Fitting an antibody to an acidic patch on a THUMP domain

Carboxylates are comfortable in water, and a binder that covers them must replace the hydrogen bonds they give up. That is the problem at this loop-rich site, where aspartates and glutamates mingle with a few leucines on the THUMP domain of ribosomal RNA large subunit methyltransferase K/L from Pseudomonas savastanoi pv. phaseolicola.

Target sequence: TAYRLCLWSRLANRVLLVLKRFPMKDAEDLYHGVLDVEWQDHLESDGTIAVEFSGHGSGIDNTHFGALKVKDAIVDKLRTPDGERPSVDKINPDLRVHLRLDRGEAILSLDL

Starting antibody Fv: VH: QVQLVQSGAEVKKPGSSVKVSCKASGYTFTNYYINWVRQAPGQGLEWMGRVKSIIGKTDYAEKFKKRVTITADKSTSTAYMELSSLRSEDTAVYYCARSLGARGKLDYWGQGTLVTVSS VL: EIVLTQSPDFQSVTPKEKVTITCSANSAVNRMYWYQQKPDQSPKLWVHGTSYLASGVPSRFSGSGSGTDFTLTINSLEAEDAATYYCHHSSNSSSTFGGGTKVEIK

Predicted complex (target, then binder):
Amino acid sequence: TAYRLCLWSRLANRVLLVLKRFPMKDAEDLYHGVLDVEWQDHLESDGTIAVEFSGHGSGIDNTHFGALKVKDAIVDKLRTPDGERPSVDKINPDLRVHLRLDRGEAILSLDL
Amino acid sequence: QVQLVQSGAEVKKPGSSVKVSCKASGYTFTNYYINWVRQAPGQGLEWMGRVKSIIGKTDYAEKFKKRVTITADKSTSTAYMELSSLRSEDTAVYYCARSLGARGKLDYWGQGTLVTVSS
Amino acid sequence: EIVLTQSPDFQSVTPKEKVTITCSANSAVNRMYWYQQKPDQSPKLWVHGTSYLASGVPSRFSGSGSGTDFTLTINSLEAEDAATYYCHHSSNSSSTFGGGTKVEIK
């Protein structure tokens, strides 16, 4: 596991951790599939994120809309009663999140 | 309950090296950085560096970059800090502390390890 | 590199009086952390995200600030608050602490 991750970074110039793969038929499936991840294990409630969405289908014709749905799910999972929540920072985020949609399957990953 | 338990106090001679361990429990070790922070007697906190436990990536403070090595062993959930070419001004309490991300808070700290460097 | 300058180095304060500790950065930062340390103990996270109190921190504490200027305030000092307080900023490549502010009961 650790050896595989190190080898990937040397070959691909980037290391991704796949968190979850799930089928999705629409934006609601996308939202709930992302919401179900224990985001508190990866990002602080006052942290910053950037989301990249690639692919089309499953009712998602606009990658910006898909990225916003992913971001909304993460924010909703991490929002505290005191109003603390993640914000977006496209330039220097604490966490880079990748959603790849391929033939009805979402692949959710983190940039390590 | 999150715990970071450090190795015991050490007495070292100038010019030697010290390796302090920090064993983590109660959380998913690979999700976190382990940071190393020292405090000389009567002085403030000084960040030395950190390791990203999942991939072993390190960041070092410029002051220590040539003398410090920080590692993580995922199989034992243990981080190590080794400081070489010890001098008397390296006498300090050495702490480990975790952070979820590089820019994150240090929410749990080890108990500290006193390293005394004397001839 | 970010340098944090805390002020004052030391305060001796009458119980129930207000304590103000400042932390100035040499360039803008978006978050400041604060730690409390009592003698012979590890530091404890006290304030995170500039203004959010860590679990168990009394409401008499507050954090504020933005840009280069950040403040930790104790609005009515209690005996148990006597400690040294450190500000802290962490970036993608490095991390730094302020020099500390020792608060004592007069």
């Amino acid at each position: 596991t650790a050896y595989r991750l190190c080898l990937w970074s040397r070959l691909a110039n980037r290391v991704l951790l796949v968190l979850k793969r799930f089928p999705m038929k629409d934006a609601e499936d996308l939202y709930h599939g992302v919401l179900d991840v224990e985001w508190q294990d990866h990002l602080e409630s006052d942290g910053t994120i950037a989301v990249e969405f690639s692919g089309h289908g499953s009712g998602i014709d606009n990658t910006h809309f898909g990225a916003l749905k992913v971001k909304d799910a993460i924010v909703d999972k991490l929002r505290t009663p005191d109003g603390e929540r993640p914000s977006v920072d496209k330039i220097n985020p604490d966490l880079r999140v990748h959603l790849r949609l391929d033939r009805g399957e979402a692949i959710l990953s983190l940039d390590l | 309950q999150v715990q970071l338990v450090q190795s015991g106090a050490e007495v070292k001679k100038p010019g030697s090296s010290v390796k302090v361990s920090c064993k983590a429990s109660g959380y998913t070790f690979t999700n976190y950085y382990i940071n190393w922070v020292r405090q000389a007697p009567g002085q403030g906190l000084e960040w030395m560096g950190r390791v990203k436990s999942i991939i072993g990536k390190t960041d070092y403070a410029e002051k220590f970059k040539k003398r410090v090595t920080i590692t993580a062993d995922k199989s034992t959930s243990t981080a190590y800090m080794e400081l070489s070419s010890l001098r008397s001004e390296d006498t300090a309490v050495y702490y480990c502390a975790r952070s979820l991300g590089a820019r994150g808070k240090l929410d749990y700290w080890g108990q500290g390890t006193l390293v005394t460097v004397s001839s | 590199e970010i340098v944090l300058t805390q002020s004052p180095d030391f305060q001796s304060v009458t119980p129930k009086e207000k304590v103000t500790i400042t932390c100035s950065a040499n360039s803008a930062v978006n978050r400041m952390y604060w730690y409390q340390q009592k003698p012979d103990q590890s530091p404890k996270l006290w304030v995170h995200g500039t203004s959010y109190l860590a679990s168990g921190v009394p409401s008499r504490f507050s954090g504020s600030g933005s840009g280069t200027d950040f403040t930790l305030t104790i609005n009515s000092l209690e005996a148990e608050d006597a400690a040294t307080y450190y500000c802290h900023h962490s970036s993608n490549s490095s991390s730094t602490f302020g020099g500390g502010t020792k608060v004592e009961i007069k």

All structures and shifts in binding here are computed, and none has been checked by experiment. H: and L: mark the antibody's heavy and light chains, each numbered sequentially, and residues without a prefix belong to the target. Each mutant is built on and compared with the current lead, initially the starting Fv.

1. Problem: What do H:L100I in CDR-H3 and L:T50R in CDR-L2 do together? Solution: The pair is predicted to be neutral, and the lead stands. H:Ile100 lies against the same stretch as the leucine, Asp41 through Glu44, while L:Arg50, like the threonine, makes no lasting contact with the target.

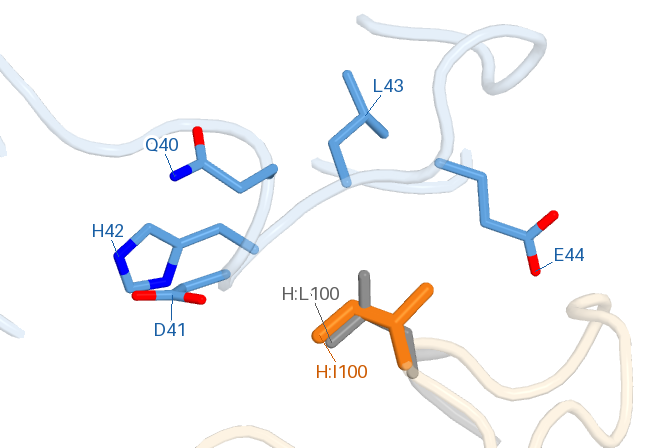
H:L100I beside Gln40 through Glu44, with the old side chain gray, the new one orange and target residues blue. Only one of the repeated predictions is pictured each time, with dashes for its possible hydrogen bonds; the text counts only contacts that most of the models share.

2. Problem: How does H:K105N in CDR-H3 fare with L:G49H in CDR-L2? Solution: Predicted affinity is far lower, and both are dropped. H:Lys105 holds Glu44 by a salt bridge and a backbone hydrogen bond, and L:Gly49 grazes Asp46. The mutant cannot be placed reliably on the target, so its contacts are unknown. Lost charge, crowding by the histidine, or both could be responsible.

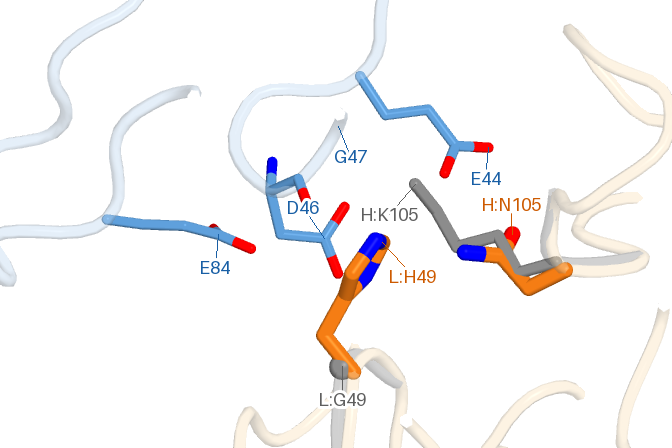
L:G49H and H:K105N laid onto the earlier design's pose, near Glu44, Asp46, Gly47 and Glu84.

3. Problem: What follows from H:K105R with L:T50R? Solution: This is predicted to be beneficial, and both enter the current lead. H:Arg105 gives up the lysine's backbone hydrogen bond but forms salt bridges with both Glu44 and Asp46, a span that suits its broad guanidinium group. L:Arg50 still finds no partner, making H:Arg105 the likelier contributor, though neither is tested alone.

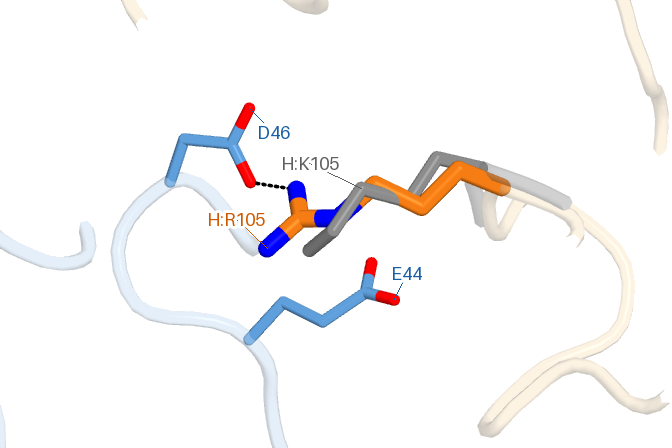
H:K105R with Glu44 and Asp46.

4. Problem: What happens with H:G101T and H:L106F, both in CDR-H3? Solution: Predicted affinity is higher, and both are carried forward. H:Thr101 rests against Asp94, where glycine made no regular contact. Position H:106 stays off the target with either side chain. The threonine may fill a gap and the phenylalanine may brace the loop, but their shares cannot be separated.

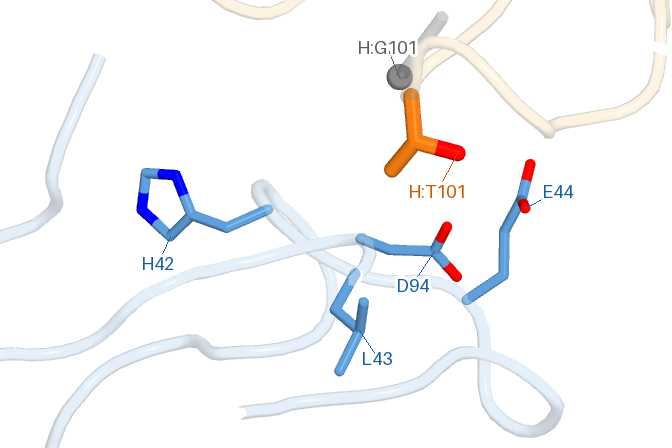
H:G101T among His42, Leu43, Glu44 and Asp94.

5. Problem: What comes of H:I54K in CDR-H2 with L:Y52I in CDR-L2? Solution: The pair is predicted to be strongly deleterious and is discarded. H:Ile54 meets Leu17 and Leu112, whereas lysine retains only Leu112, and position L:52 trades Glu84 for Asp82. H:Arg103 loses its hydrogen bond to Thr48, although H:Thr101 gains one to Glu44. A charge beside leucines is plausibly costly, but losing the tyrosine may also matter.

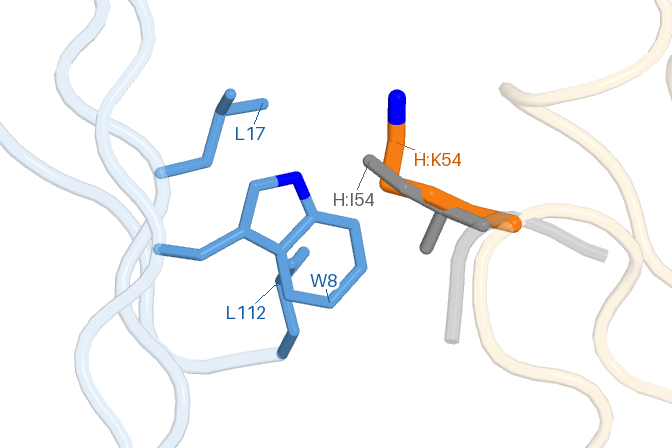
H:I54K near Trp8, Leu17 and Leu112.

6. Problem: What is the effect of H:G104R alone, in CDR-H3? Solution: Predicted affinity falls sharply, so the glycine stays. H:Gly104 only brushes Glu44, and with arginine no dependable binding geometry emerges. Despite the nearby acids, the loop probably needs glycine's small size or backbone freedom here.

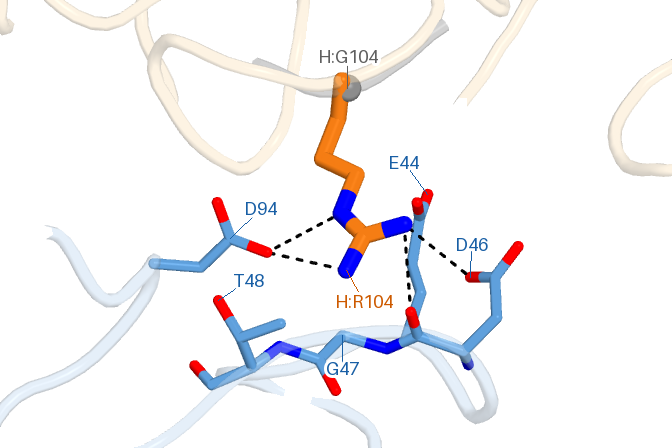
H:G104R near Glu44, Asp46, Gly47, Thr48 and Asp94.

7. Problem: How do L:R31V in CDR-L1 and L:N92G in CDR-L3 affect binding? Solution: They are predicted to be deleterious and are not kept. The salt bridge from L:Arg31 to Asp94 gives way to a glancing valine contact with Asp46. The hydrogen bond from L:Asn92 to the target's Asn92 disappears, as does that from H:Arg103 to Thr48. The combined loss of polar partners likely explains the decline.

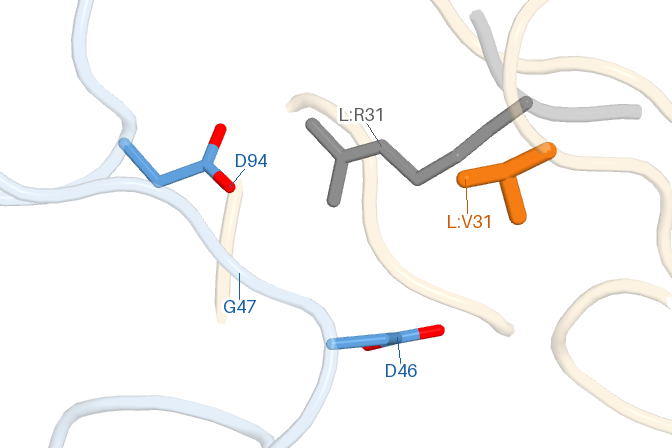
L:R31V near Asp46, Gly47 and Asp94.

8. Problem: What does H:T101K do next to Asp94? Solution: Predicted affinity is much lower, and the change is rejected. Lysine keeps the Asp94 contact, reaches Leu95 and hydrogen-bonds to the His42 backbone, yet forms no salt bridge. The added contacts do not explain the loss; one possibility is that the charge is buried without adequate compensation.

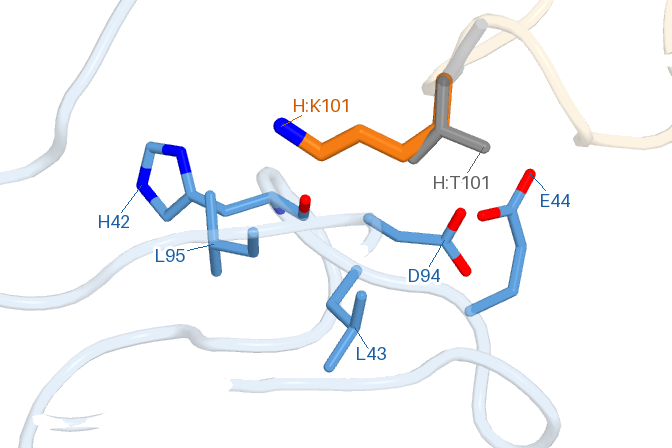
H:T101K among His42, Leu43, Glu44, Asp94 and Leu95.

9. Problem: And the opposite charge, H:T101D? Solution: It is predicted to be strongly deleterious, so threonine remains. Aspartate also touches Asp94, bringing like charges close together, which should repel. Taken with the lysine result, this suggests a position suited to a compact, uncharged side chain.

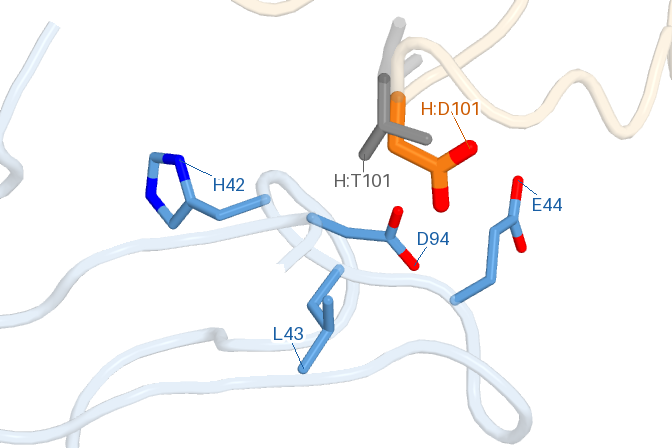
H:T101D among His42, Leu43, Glu44 and Asp94.

10. Problem: What results from the reversion H:T101G with L:Y52I? Solution: Predicted affinity is lower, and the lead is unchanged. Glycine gives up the Asp94 contact, and L:Ile52 only skims Asp82 and Glu84, where tyrosine lay against Glu84. Both changes thin the interface, and either could account for the decline.

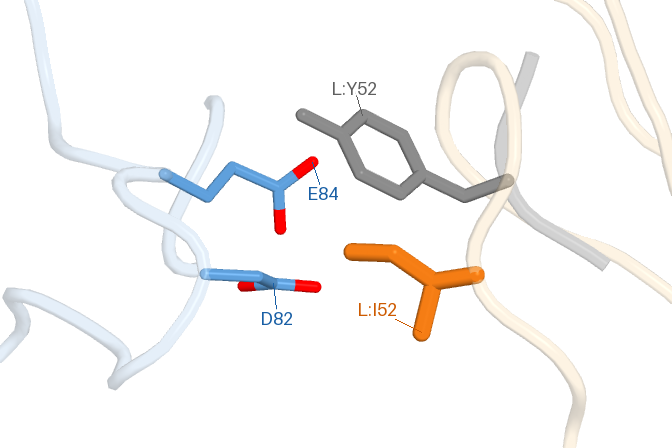
L:Y52I with Asp82 and Glu84.

11. Problem: How do H:R103Y and H:R105H play out in CDR-H3? Solution: Together they are predicted to be deleterious and are set aside. H:Arg103 forms salt bridges with Asp89 and Asp94 and hydrogen bonds with Thr48 and the Asn92 backbone; tyrosine simply lies along Asn92, Pro93 and Asp94. H:His105 touches Glu44 but bridges to neither it nor Asp46. Hydrogen bonds from H:Asn31 and L:Asn92 vanish while others form at H:Thr101 and L:Gly49, apparently too little to offset the lost charge pairing.

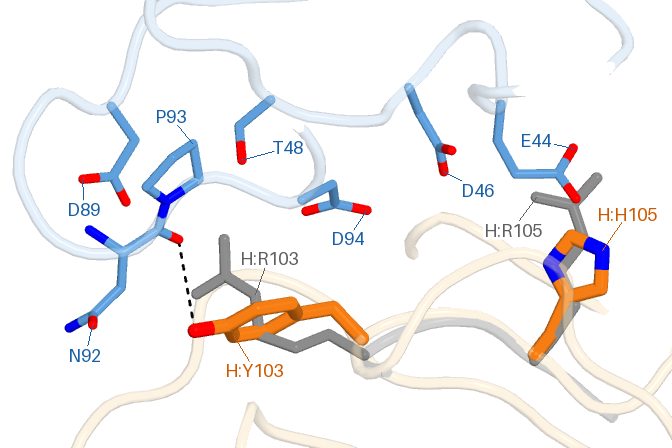
H:R103Y and H:R105H with Glu44, Asp46, Thr48, Asp89, Asn92, Pro93 and Asp94.

12. Problem: What about H:R105K with L:Y52R? Solution: Predicted affinity is about the same, and neither is adopted. Lysine keeps the Glu44 salt bridge but not the one to Asp46, and H:Leu100 loses touch with Glu44. L:Arg52 gains salt bridges to Asp82 and Glu84 and a hydrogen bond to Thr80. A gain at one spot may cancel a loss at the other.

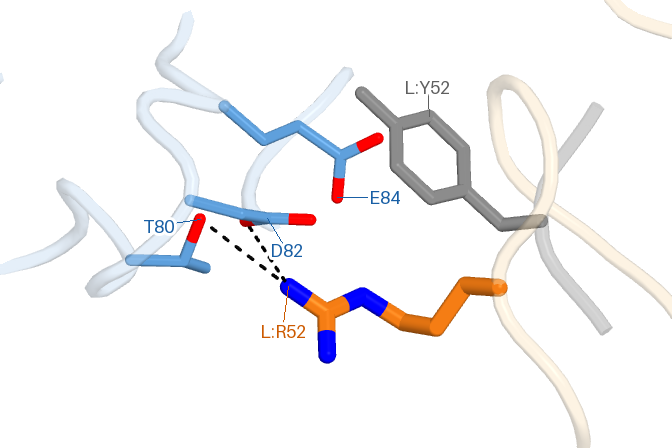
L:Y52R with Thr80, Asp82 and Glu84.

13. Problem: What do H:K52F and H:I55T bring to CDR-H2? Solution: Predicted affinity is lower, so both are left behind. Phenylalanine, like the lysine, hardly reaches Leu112, and threonine loses the contact H:Ile55 made with it. New backbone hydrogen bonds from H:Leu100 and H:Thr101 to Glu44 do not rescue the mutant. Reduced nonpolar cover of Leu112 is a plausible cause, though H:K52F may contribute.

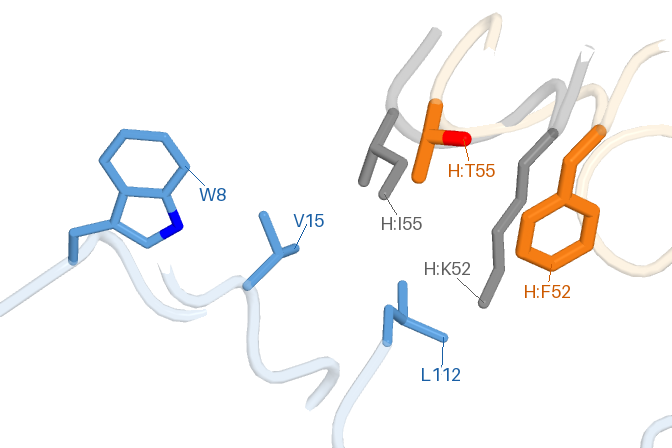
H:I55T and H:K52F near Trp8, Val15 and Leu112.

14. Problem: How does H:K52R perform on its own? Solution: It is predicted to be neutral, and lysine is retained. Arginine makes fuller contact with Leu112 but gains no salt bridge, and that extra touch seems to be worth little.

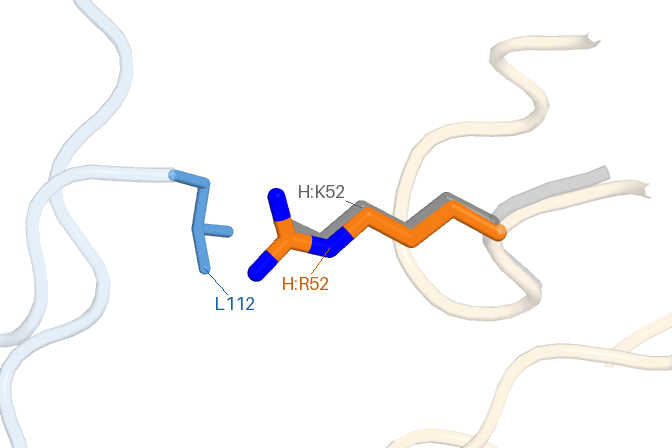
H:K52R beside Leu112.

15. Problem: Where does H:R103L with L:Y52F leave the design? Solution: Predicted affinity is essentially unchanged, and the lead stays. Leucine touches Asp94 but loses the arginine's salt bridges and hydrogen bonds, while L:Phe52 covers Asp82 as well as Glu84. H:Thr101 gains a hydrogen bond to Asp94 and L:Arg31 meets Asp46, but H:Asn31 loses its bond to Asp41 and H:Asp107 nears the like-charged Glu44. The contacts do not readily explain the tie, which suggests that H:Arg103 is replaceable in this setting.

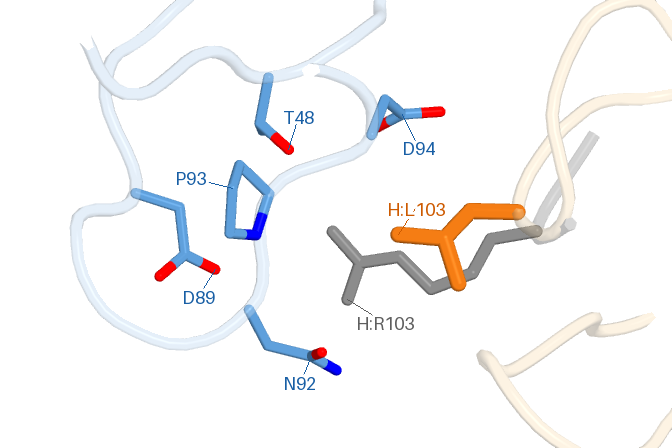
H:R103L with Thr48, Asp89, Asn92, Pro93 and Asp94.

16. Problem: What if L:Y52F comes with L:N92S? Solution: The combination is predicted to be neutral and is not taken up. Phenylalanine again lies against Asp82 and Glu84, while serine loses the hydrogen bond to the target's Asn92. H:Arg103 exchanges its Thr48 bond for one to the Pro93 backbone. Neither the tyrosine hydroxyl nor the asparagine amide appears essential.

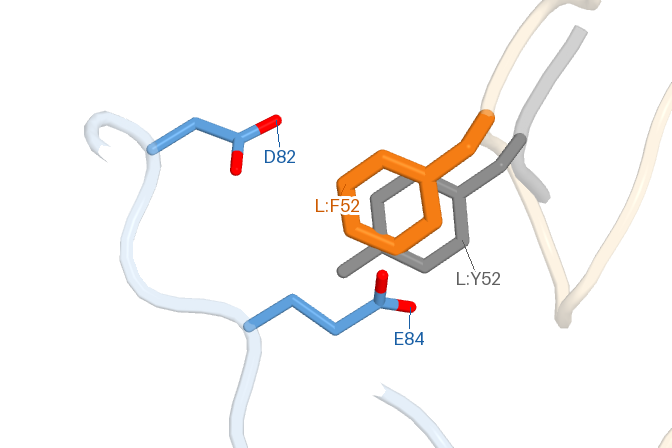
L:Y52F with Asp82 and Glu84.

17. Problem: What does H:L100I do by itself in the current lead? Solution: It is predicted to be beneficial and is kept. Isoleucine leaves Asp41, stays against His42, Leu43 and Glu44, and adds a backbone hydrogen bond to Glu44. H:Asn31 swaps its bond to the Asp41 backbone for close contact with Asp41 and His42, and H:Tyr32 hydrogen-bonds to Asp41. The change was part of the neutral first mutant, so its branched shape may help only in the remodelled CDR-H3.

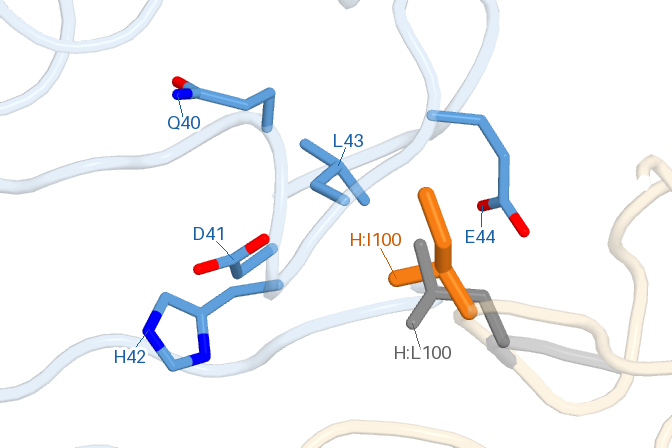
H:L100I beside Gln40, Asp41, His42, Leu43 and Glu44.

This mutant is the best design overall, with a confidently modelled interface and far higher predicted affinity than the start. It carries H:L100I, H:G101T, H:K105R, H:L106F and L:T50R.

Final sequence: VH: QVQLVQSGAEVKKPGSSVKVSCKASGYTFTNYYINWVRQAPGQGLEWMGRVKSIIGKTDYAEKFKKRVTITADKSTSTAYMELSSLRSEDTAVYYCARSITARGRFDYWGQGTLVTVSS VL: EIVLTQSPDFQSVTPKEKVTITCSANSAVNRMYWYQQKPDQSPKLWVHGRSYLASGVPSRFSGSGSGTDFTLTINSLEAEDAATYYCHHSSNSSSTFGGGTKVEIK

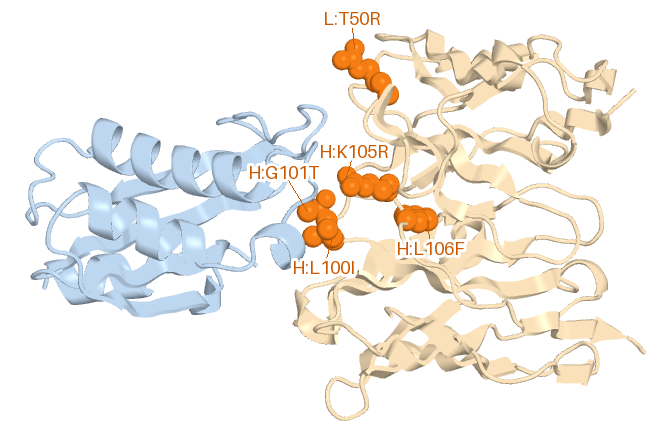
The final complex, with the target pale blue, the binder pale orange and side chains that differ from the start as orange spheres.

For this target, the predictions favor a CDR-H3 that fits closely around Glu44: isoleucine at H:100, a compact neutral threonine at H:101, glycine at H:104 and a cation at H:105, where arginine can reach Asp46. They also favor keeping L:Arg31 opposite Asp94, nonpolar side chains at H:54 and H:55 over the Leu17 and Leu112 patch, and an aromatic ring or possibly arginine at L:52 near Asp82 and Glu84, although the evidence for these and for H:105 comes from paired changes. H:Arg103 makes extensive polar contacts but appears to tolerate leucine.

The predictions disfavor lysine or aspartate at H:101, arginine at H:104, and removing both CDR-H3 arginines together. Even on this acidic surface, positive charge is expected to help only where it has room and can pair with a carboxylate.